Our target is a PqqD family protein from Knoellia sinensis. The site we care about is mostly helical, with a strand and some loops alongside, and it mixes hydrophobic patches with acidic side chains.

Here is the target: MMFRVPDSVAYDVIEADSDHGIGSQAGAAETVYLLSLPDGVPLVLSGMGAILWLLAAEGVTDVASAVASATGESVGSIEPLIRDYLESLVADGLLEHRPV

And here is our starting binder, a nanobody: QVQLQESGGGLVQAGGSLRLSCAASGRTFGTFYMGWFRQAPGKEREFVAAVNLRRGSTYNADSVKGRFTISRDNAKNTVSLQMNSLKPEDTAVYYCAAGDGFLKNYFDDAYWGQGTQVTVSS

Folding the sequences together gives this model.
Amino acid sequence: MMFRVPDSVAYDVIEADSDHGIGSQAGAAETVYLLSLPDGVPLVLSGMGAILWLLAAEGVTDVASAVASATGESVGSIEPLIRDYLESLVADGLLEHRPV
Amino acid sequence: QVQLQESGGGLVQAGGSLRLSCAASGRTFGTFYMGWFRQAPGKEREFVAAVNLRRGSTYNADSVKGRFTISRDNAKNTVSLQMNSLKPEDTAVYYCAAGDGFLKNYFDDAYWGQGTQVTVSS
Repeated sequence: MMFRVPDSVAYDVIEADSDHGIGSQAGAAETVYLLSLPDGVPLVLSGMGAILWLLAAEGVTDVASAVASATGESVGSIEPLIRDYLESLVADGLLEHRPV
Repeated sequence: QVQLQESGGGLVQAGGSLRLSCAASGRTFGTFYMGWFRQAPGKEREFVAAVNLRRGSTYNADSVKGRFTISRDNAKNTVSLQMNSLKPEDTAVYYCAAGDGFLKNYFDDAYWGQGTQVTVSS
């Protein structure tokens, strides 16, 4: 299932690797600030939540497979968790399903 | 900030039941899941159960499936863990956690309570 960012959603991505200052493998993390205009609830995502939103926002066709490859987890074990989370973002208007 | 306070721990005989509660206070913005982890002496903290605060879906670790039930009480802004058919191996400190997601056995970017002791005697 593919997603996209609704036209009414403003966002900013802040990299949190300044504490490591060098290409440290353990240090790179991103924080995503989201706001659905004009009356949406402000939201801050970090860690895996930020990663999942970013993959979906980029139009990655299979977010669960991408995460499984990156983490070594089986797709089957994580897909329901990832889908449940992304659908919560759709329910909040921070993502939408991509038209066919 | 979210503050979490656990309650309901104690001593119970094997085969008994216990209900834990976790009260959330403060700003819950960006919180999509609440749940429970536990840590026995000398072991790693392990996932027990979680609930999606938007969708109501629930998840249980295999070791507690069929025995533990997580639920949300909207009226009291609490999450509860009903623990039935308790076994000595369920003895641990139980921690409430809240965050924007979990994957495998971890709440990413979680707020944690201070923990409540559960002791199951044979």

Every structure and binding effect here is a computed prediction, not an experimental measurement. Residues are numbered sequentially along each chain, rather than by an antibody scheme.

At the outset, the nanobody's CDR1 sits near the target's Val41 and Tyr85, CDR2 faces the helix bearing Asp84 and Asp92, and CDR3 reaches Ser46, Met48 and Glu73. Each mutant is made from the best design so far and compared with it.

We begin in CDR1, where the F32L variant looks, in prediction, like a far worse binder. The nanobody's Phe32 lies against the target's Leu43, Tyr85, Ser88 and Leu89, and with leucine there is no reliable placement for the binder. Leucine is still hydrophobic, so this patch probably needs the size or flat face of a ring.

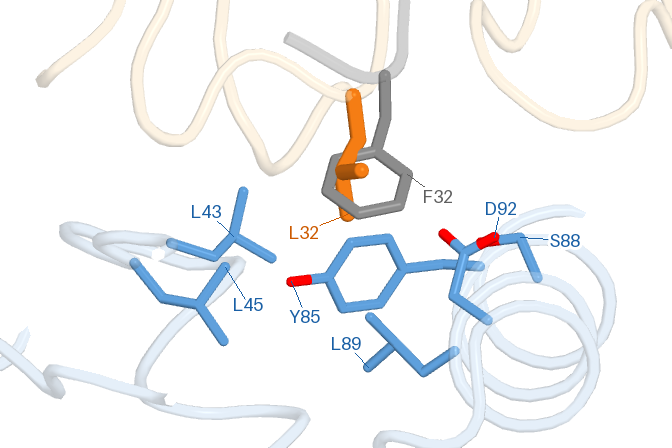
F32L is shown with the old side chain in gray, the new one in orange, and target residues including Leu43, Tyr85 and Leu89 in blue. Only one of the repeated predictions is pictured each time, with dashes for its possible hydrogen bonds; the description keeps to bonds found in a majority of the models.

Binding with R54E, in CDR2, is predicted to worsen sharply. The binder's Arg54 rests on the target's Ser88 and Asp92 and forms a salt bridge with the latter. Glutamate yields no convincing complex, plausibly because it removes that attraction and brings like charges together.

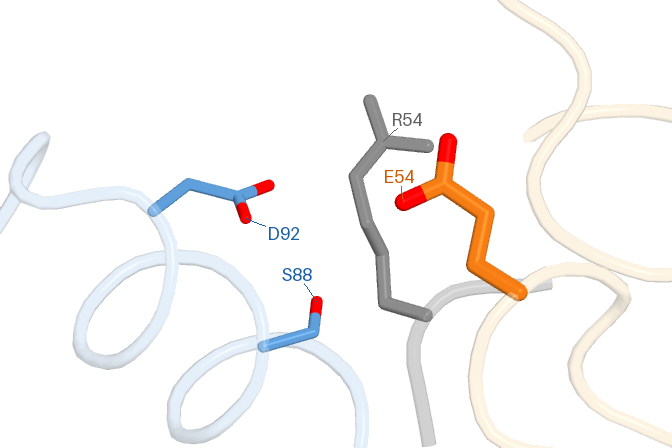
Here is R54E beside the target's Ser88 and Asp92.

R54A, at the same position, is predicted to be strongly affinity-lowering. Again the binding arrangement becomes uncertain. Alanine carries no charge, so repulsion cannot explain both results, and the likelier common cause is losing arginine's reach and its pairing with the target's Asp92.

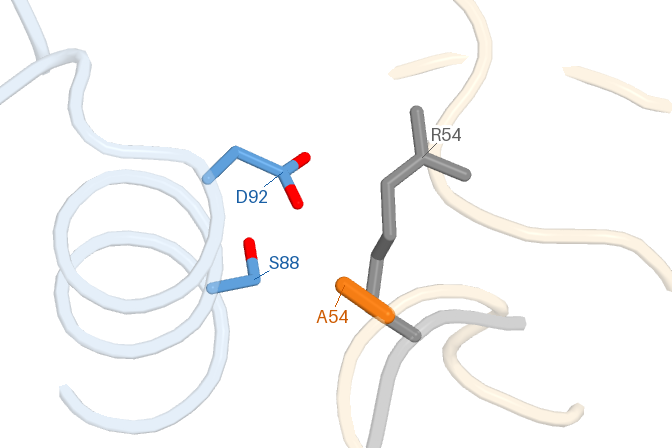
R54A appears with Ser88 and Asp92 of the target.

Set against the target, the CDR1 mutant F29Y shows a loss in computed affinity. Both rings touch the target's Val41, but elsewhere the binder's Asp100 loses its hydrogen bond to the target backbone at Ser46. The added hydroxyl may disturb the seating, though the local contact doesn't tell us how.

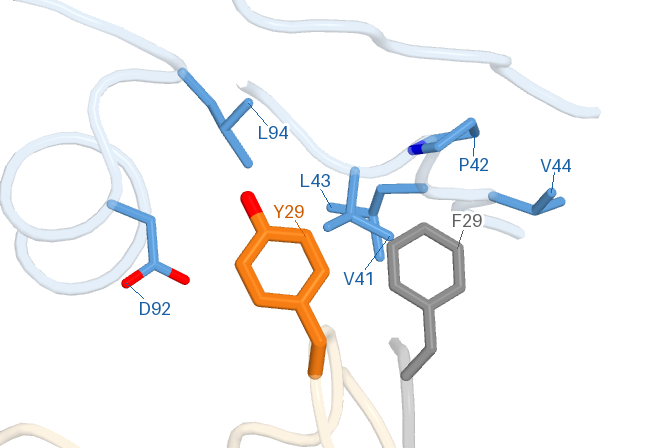
F29Y is seen among target residues including Val41, Pro42 and Leu43.

Back in CDR2, the S57G variant is modelled as a much poorer binder. The nanobody's Ser57 hydrogen-bonds to the target's Asp84, and with glycine no dependable complex emerges. Glycine removes the hydroxyl and also frees the backbone, and either could be responsible.

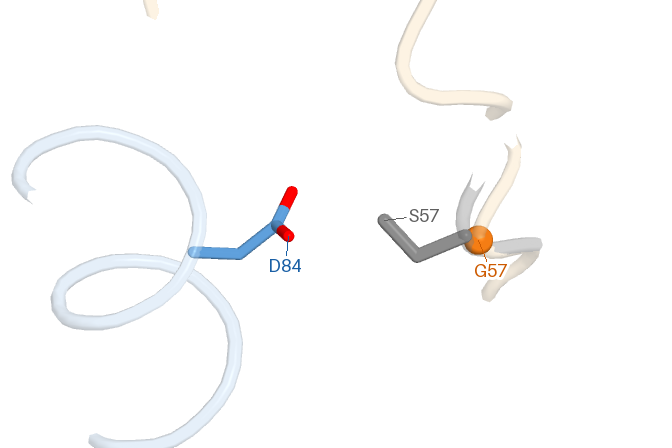
This view shows S57G and the target's Asp84.

With Y33L, in CDR1, we expect binding to fall steeply. The binder's Tyr33 hydrogen-bonds to the target's Asp84 while leaning on Tyr85. Leucine offers neither a hydroxyl nor a ring, which may be why this mutant cannot be placed with confidence.

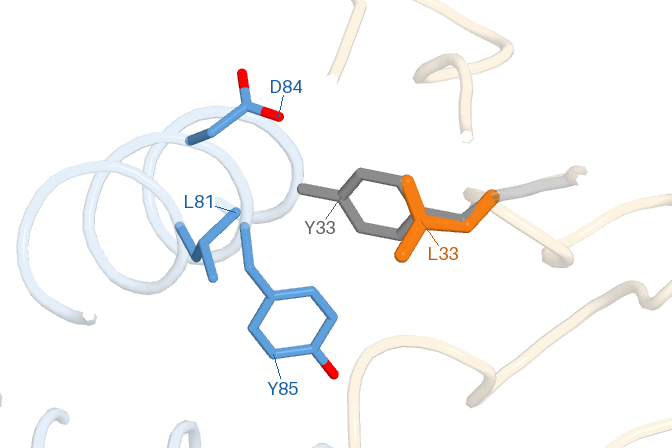
Y33L is laid onto the earlier design's pose, near the target's Leu81, Asp84 and Tyr85.

The CDR2 substitution Y59D is computed to be severely affinity-lowering. The binder's Tyr59 covers the target's Leu81 and Asp84 and hydrogen-bonds to that aspartate. The mutant has no well-defined bound position, presumably because a short acid gives up the ring's packing and faces another negative charge.

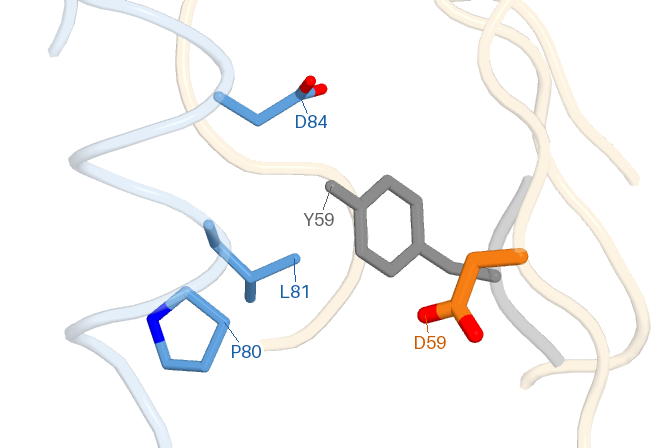
Y59D is drawn with the target's Pro80, Leu81 and Asp84.

In CDR3, D108Y brings a predicted loss in affinity. The binder's Asp108 sits against the target's Gly47 and Met48 and hydrogen-bonds to the Met48 backbone. Tyrosine keeps only the packing against Met48. Aspartate is well suited to accepting a backbone hydrogen bond at the start of a helix, and extra bulk apparently doesn't compensate.

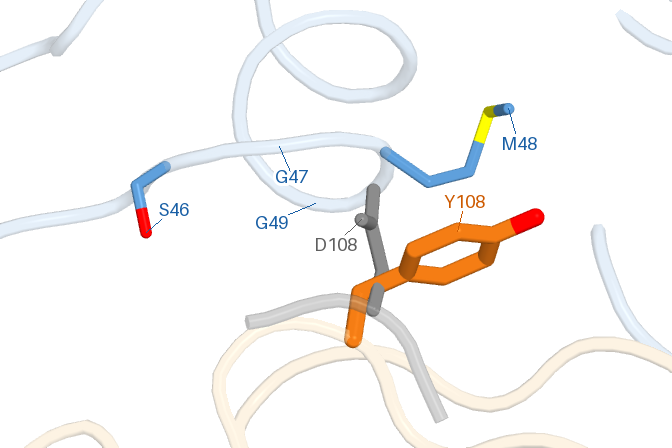
Here we see D108Y by the target stretch from Ser46 to Gly49.

Returning to CDR1, the Y33W variant looks like a weaker binder in the model. Tyrosine's links to the target's Asp84 and Tyr85 go, tryptophan finds no lasting contact, and the nanobody shifts. Its Phe102 picks up the target's Met48, Leu52 and Ile78, while its Leu103 leaves Ile78 and its Asp100 loses the bond to the Ser46 backbone. The larger ring seems unable to sit as tyrosine does.

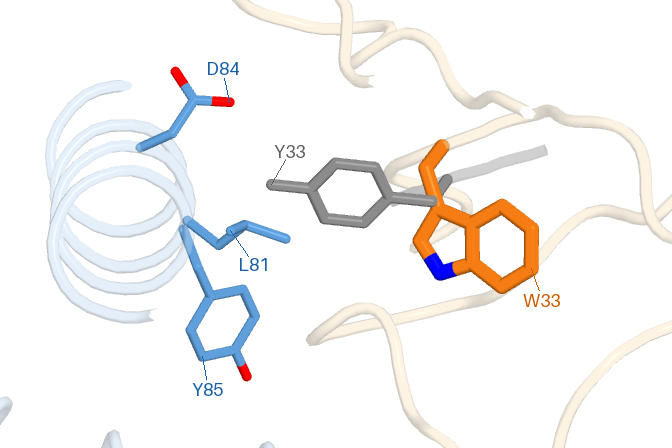
Y33W is shown alongside the target's Leu81, Asp84 and Tyr85.

Modelled binding with Y33I worsens greatly. Where tyrosine engages the target's Asp84 and Tyr85, isoleucine leaves us without a trustworthy complex. As with leucine, hydrophobic character alone appears insufficient.

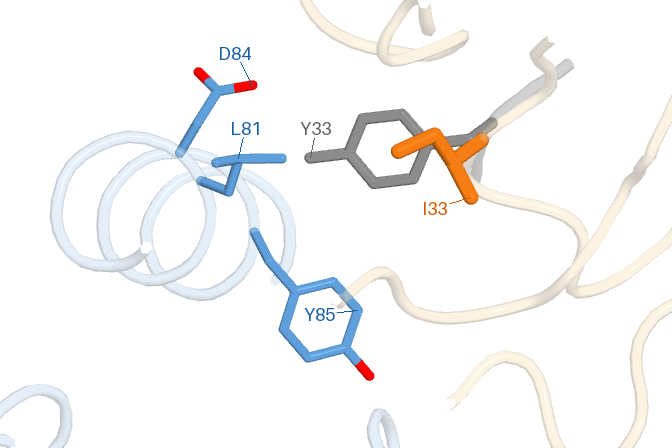
This close-up places Y33I with target residues Leu81, Asp84 and Tyr85.

Y33V is predicted to lower affinity substantially. Valine makes no consistent contact with the target, and a new hydrogen bond from the binder's Asn105 to the target's Glu73 doesn't rescue it. The aliphatic replacements all fare worse than tryptophan, suggesting that a ring helps at this position and that tyrosine's fits best.

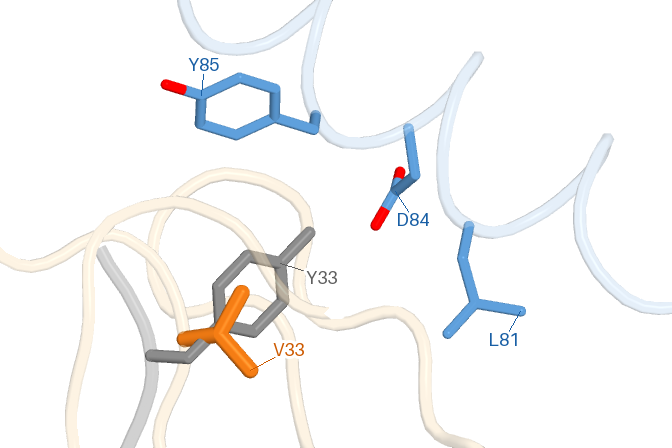
Y33V appears next to Leu81, Asp84 and Tyr85 on the target.

Now Y59L, in CDR2, gives a large loss in computed affinity. Leucine could in principle replace some of tyrosine's packing against the target's Leu81, but its side chain cannot hydrogen-bond to Asp84. We get no credible bound structure in which to check that reasoning.

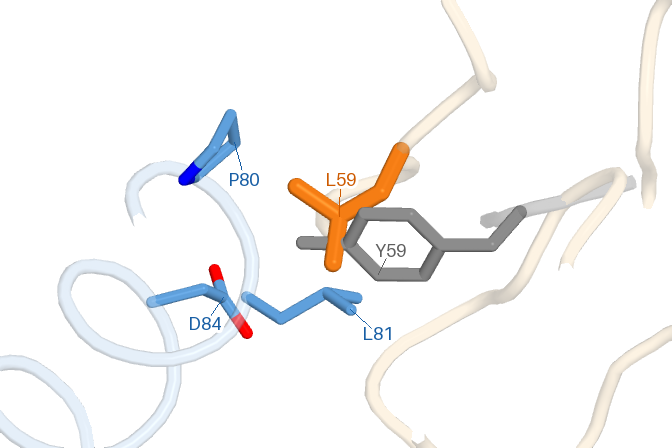
Y59L is pictured with the target's Pro80, Leu81 and Asp84.

The Y59I variant is predicted to be a far weaker binder. Its position on the target is also unresolved. Moving the branch point of an aliphatic side chain evidently does not recover what tyrosine offers the target's Leu81 and Asp84.

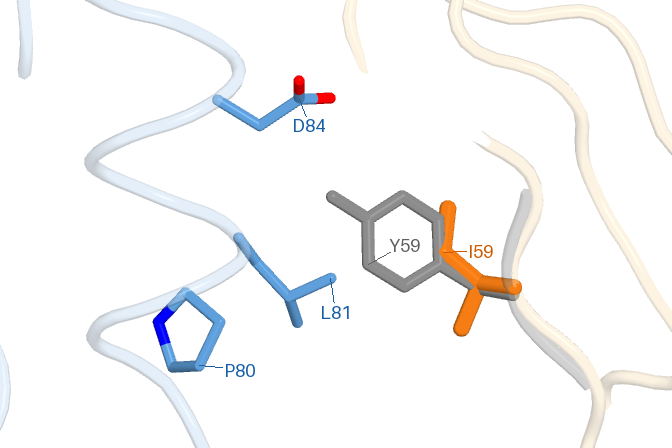
Y59I is overlaid on the earlier design's pose, with target residues Pro80, Leu81 and Asp84.

Binding with Y59K is expected to worsen drastically. You might imagine lysine pairing with the target's Asp84, yet no reliable complex appears. Acidic, aliphatic and basic replacements all fall short, which points to tyrosine's combination of ring and hydroxyl. Our starting nanobody is still the best design so far.

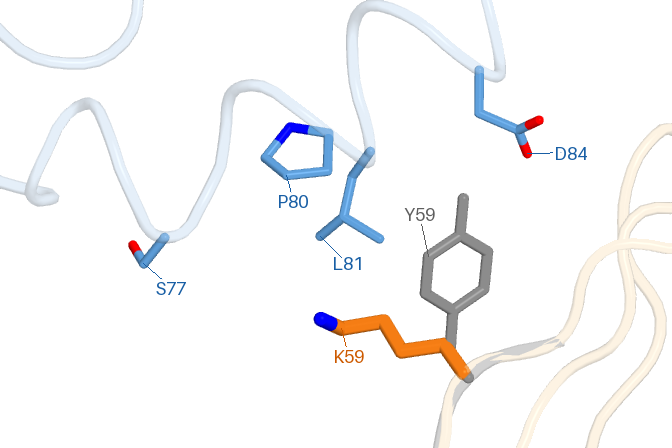
Y59K is superimposed on the earlier design's pose, beside the target's Ser77, Pro80, Leu81 and Asp84.

D100S, in CDR3, is predicted to be affinity-enhancing. The binder's Asp100 contacts the target's Leu45 and hydrogen-bonds to the Ser46 backbone, whereas serine only grazes Leu45, Ser46, Gly49 and Tyr85. Those contacts don't explain the gain. Perhaps a small neutral residue is cheaper to take out of water than a carboxylate. We carry D100S forward.

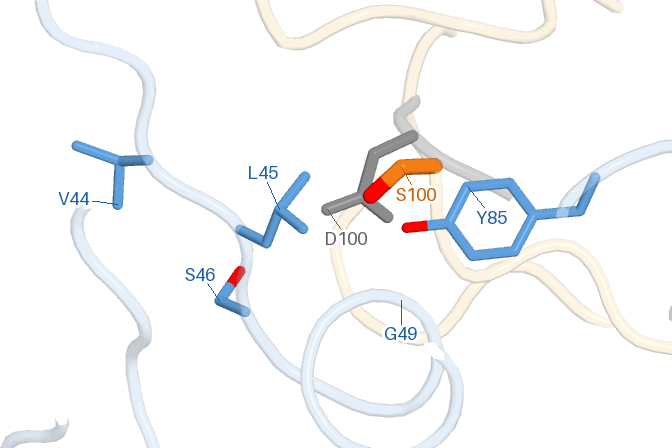
D100S is displayed among target residues including Leu45, Ser46, Gly49 and Tyr85.

On that background, F102V produces a heavy loss in modelled affinity. Phe102, in the binder's CDR3, rests against the target's Leu81, while valine touches Leu52 and Tyr85 instead. New neighbours need not mean a better interface, and the small side chain probably cannot replace the ring's coverage. We keep phenylalanine.

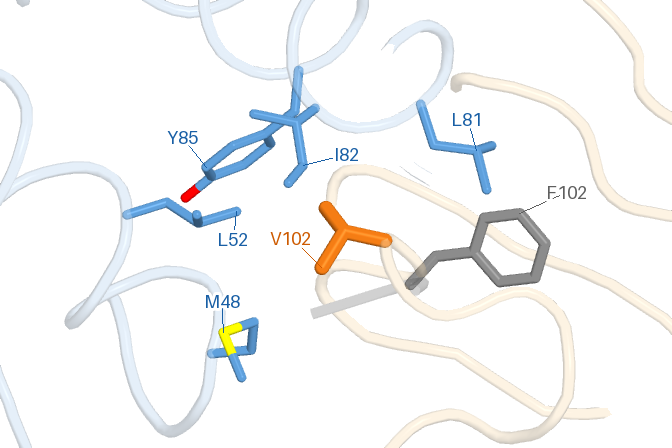
Here is F102V with target residues including Leu52, Leu81 and Tyr85.

In CDR1, the F32Y variant looks like a better binder in the model. The ring retains its contacts with the target's Tyr85, Ser88 and Leu89, now reaches Leu45 and Asp92, and gains a hydrogen bond to Asp92. Elsewhere, the binder's Lys104 gains a hydrogen bond to the target's Ser77, and its Arg55 moves off Glu87. Taken with the leucine result, this suggests that the patch wants an aromatic ring and that its acidic edge welcomes a hydroxyl. F32Y joins D100S.

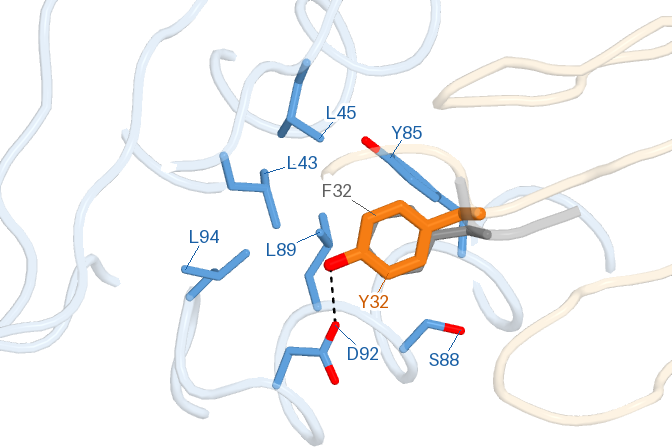
F32Y is shown amid target residues including Leu45, Tyr85, Leu89 and Asp92.

Predicted binding with K104P, in CDR3, improves. Lysine's salt bridge to the target's Glu73 and its contacts with Ser77 give way to proline packing against Leu81. The binder's Asn105 now hydrogen-bonds to Glu73, its Tyr59 reaches Pro80, and its Arg55 regains Glu87. Its Tyr33, however, loses the hydrogen bonds to the target's Asp84 and Tyr85 backbone, along with the packing against Tyr85. Proline may hold the loop in a shape that is worth this trade. We keep it too.

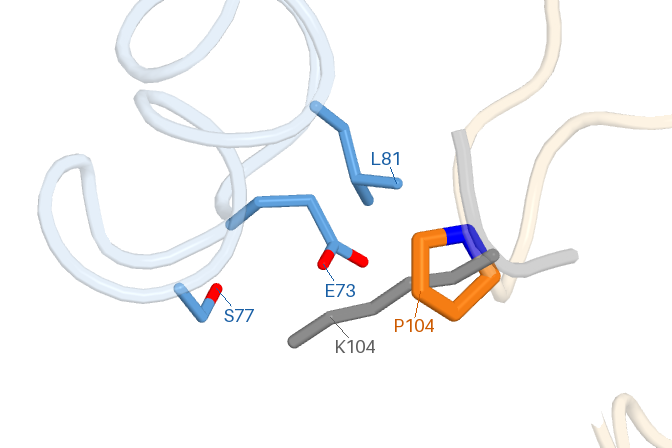
K104P is drawn beside the target's Glu73, Ser77 and Leu81.

Next door, L103R is computed to be strongly affinity-lowering. The binder's Leu103 nestles among the target's Met48, Ile78 and Ile82, whereas arginine forms a salt bridge with Glu73 and the nanobody shifts. Its Phe29 gains the target's Leu43 and Asp92, and its Arg54 gains Ala91, but its Tyr32 leaves Leu45 and its Asn52 lets go of Asp84. A charge pair seems a poor exchange for a hydrophobic anchor, so leucine stays.

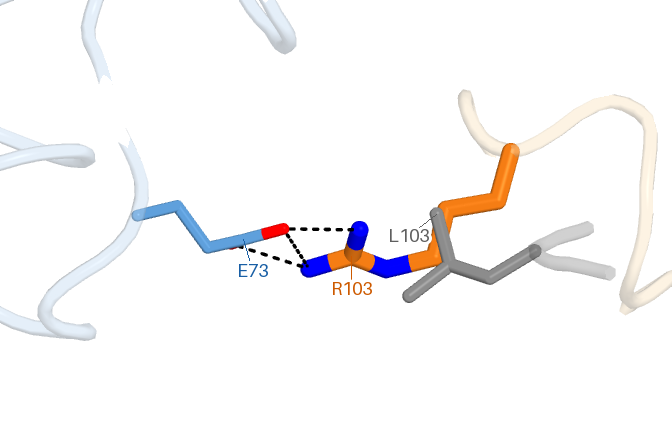
L103R is shown with the target's Glu73, the old binder laid onto the new pose.

The best design overall therefore carries D100S, F32Y and K104P. It is predicted to bind far better than the start, and its interface is modelled with confidence.

Here is its sequence: QVQLQESGGGLVQAGGSLRLSCAASGRTFGTYYMGWFRQAPGKEREFVAAVNLRRGSTYNADSVKGRFTISRDNAKNTVSLQMNSLKPEDTAVYYCAAGSGFLPNYFDDAYWGQGTQVTVSS

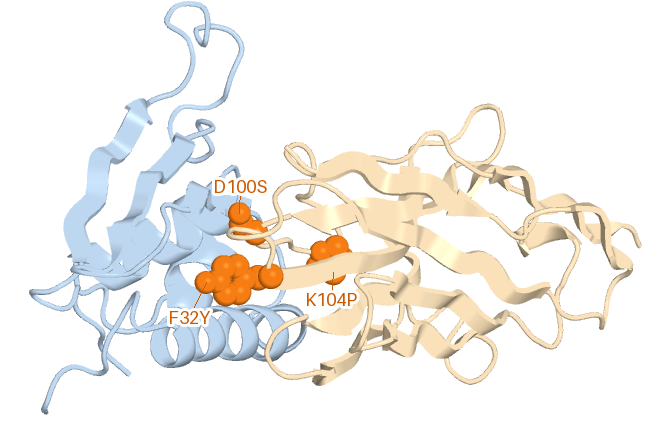
The whole final complex has the target in pale blue, the binder in pale orange, and the side chains changed by F32Y, D100S and K104P as orange spheres.

So what does this target want from a binder? Along its acidic helix, the predictions favor hydrogen-bond donors and well-placed positive charges. The target's Asp84 is met by the binder's Asn52, Arg55, Ser57 and Tyr59, and its Asp92 by Arg54 and Tyr32. Tyrosine suits binder positions 32 and 59, apparently because it can cover hydrophobic surface while bonding to a neighbouring acid. It is also preferred at position 33, although that was tested only before K104P, after which its contacts disappear.

In CDR3, the predictions favor nonpolar packing, with the binder's Phe102 and Pro104 against the target's Leu81, and its Leu103 among Met48, Ile78 and Ile82. A small neutral serine suits position 100, and in the final complex it hydrogen-bonds to the target's Ser46 backbone, while the binder's Asn105 takes care of Glu73.

They argue against removing the binder's arginine at 54 or serine at 57, trading its interface rings for aliphatic or charged side chains, and putting a charge at 103. Nor does tyrosine help everywhere, since it lowers predicted binding at 29 and 108. What the predictions favor is keeping the hydrophobic patches covered and adding a polar group where the target has a partner waiting for it.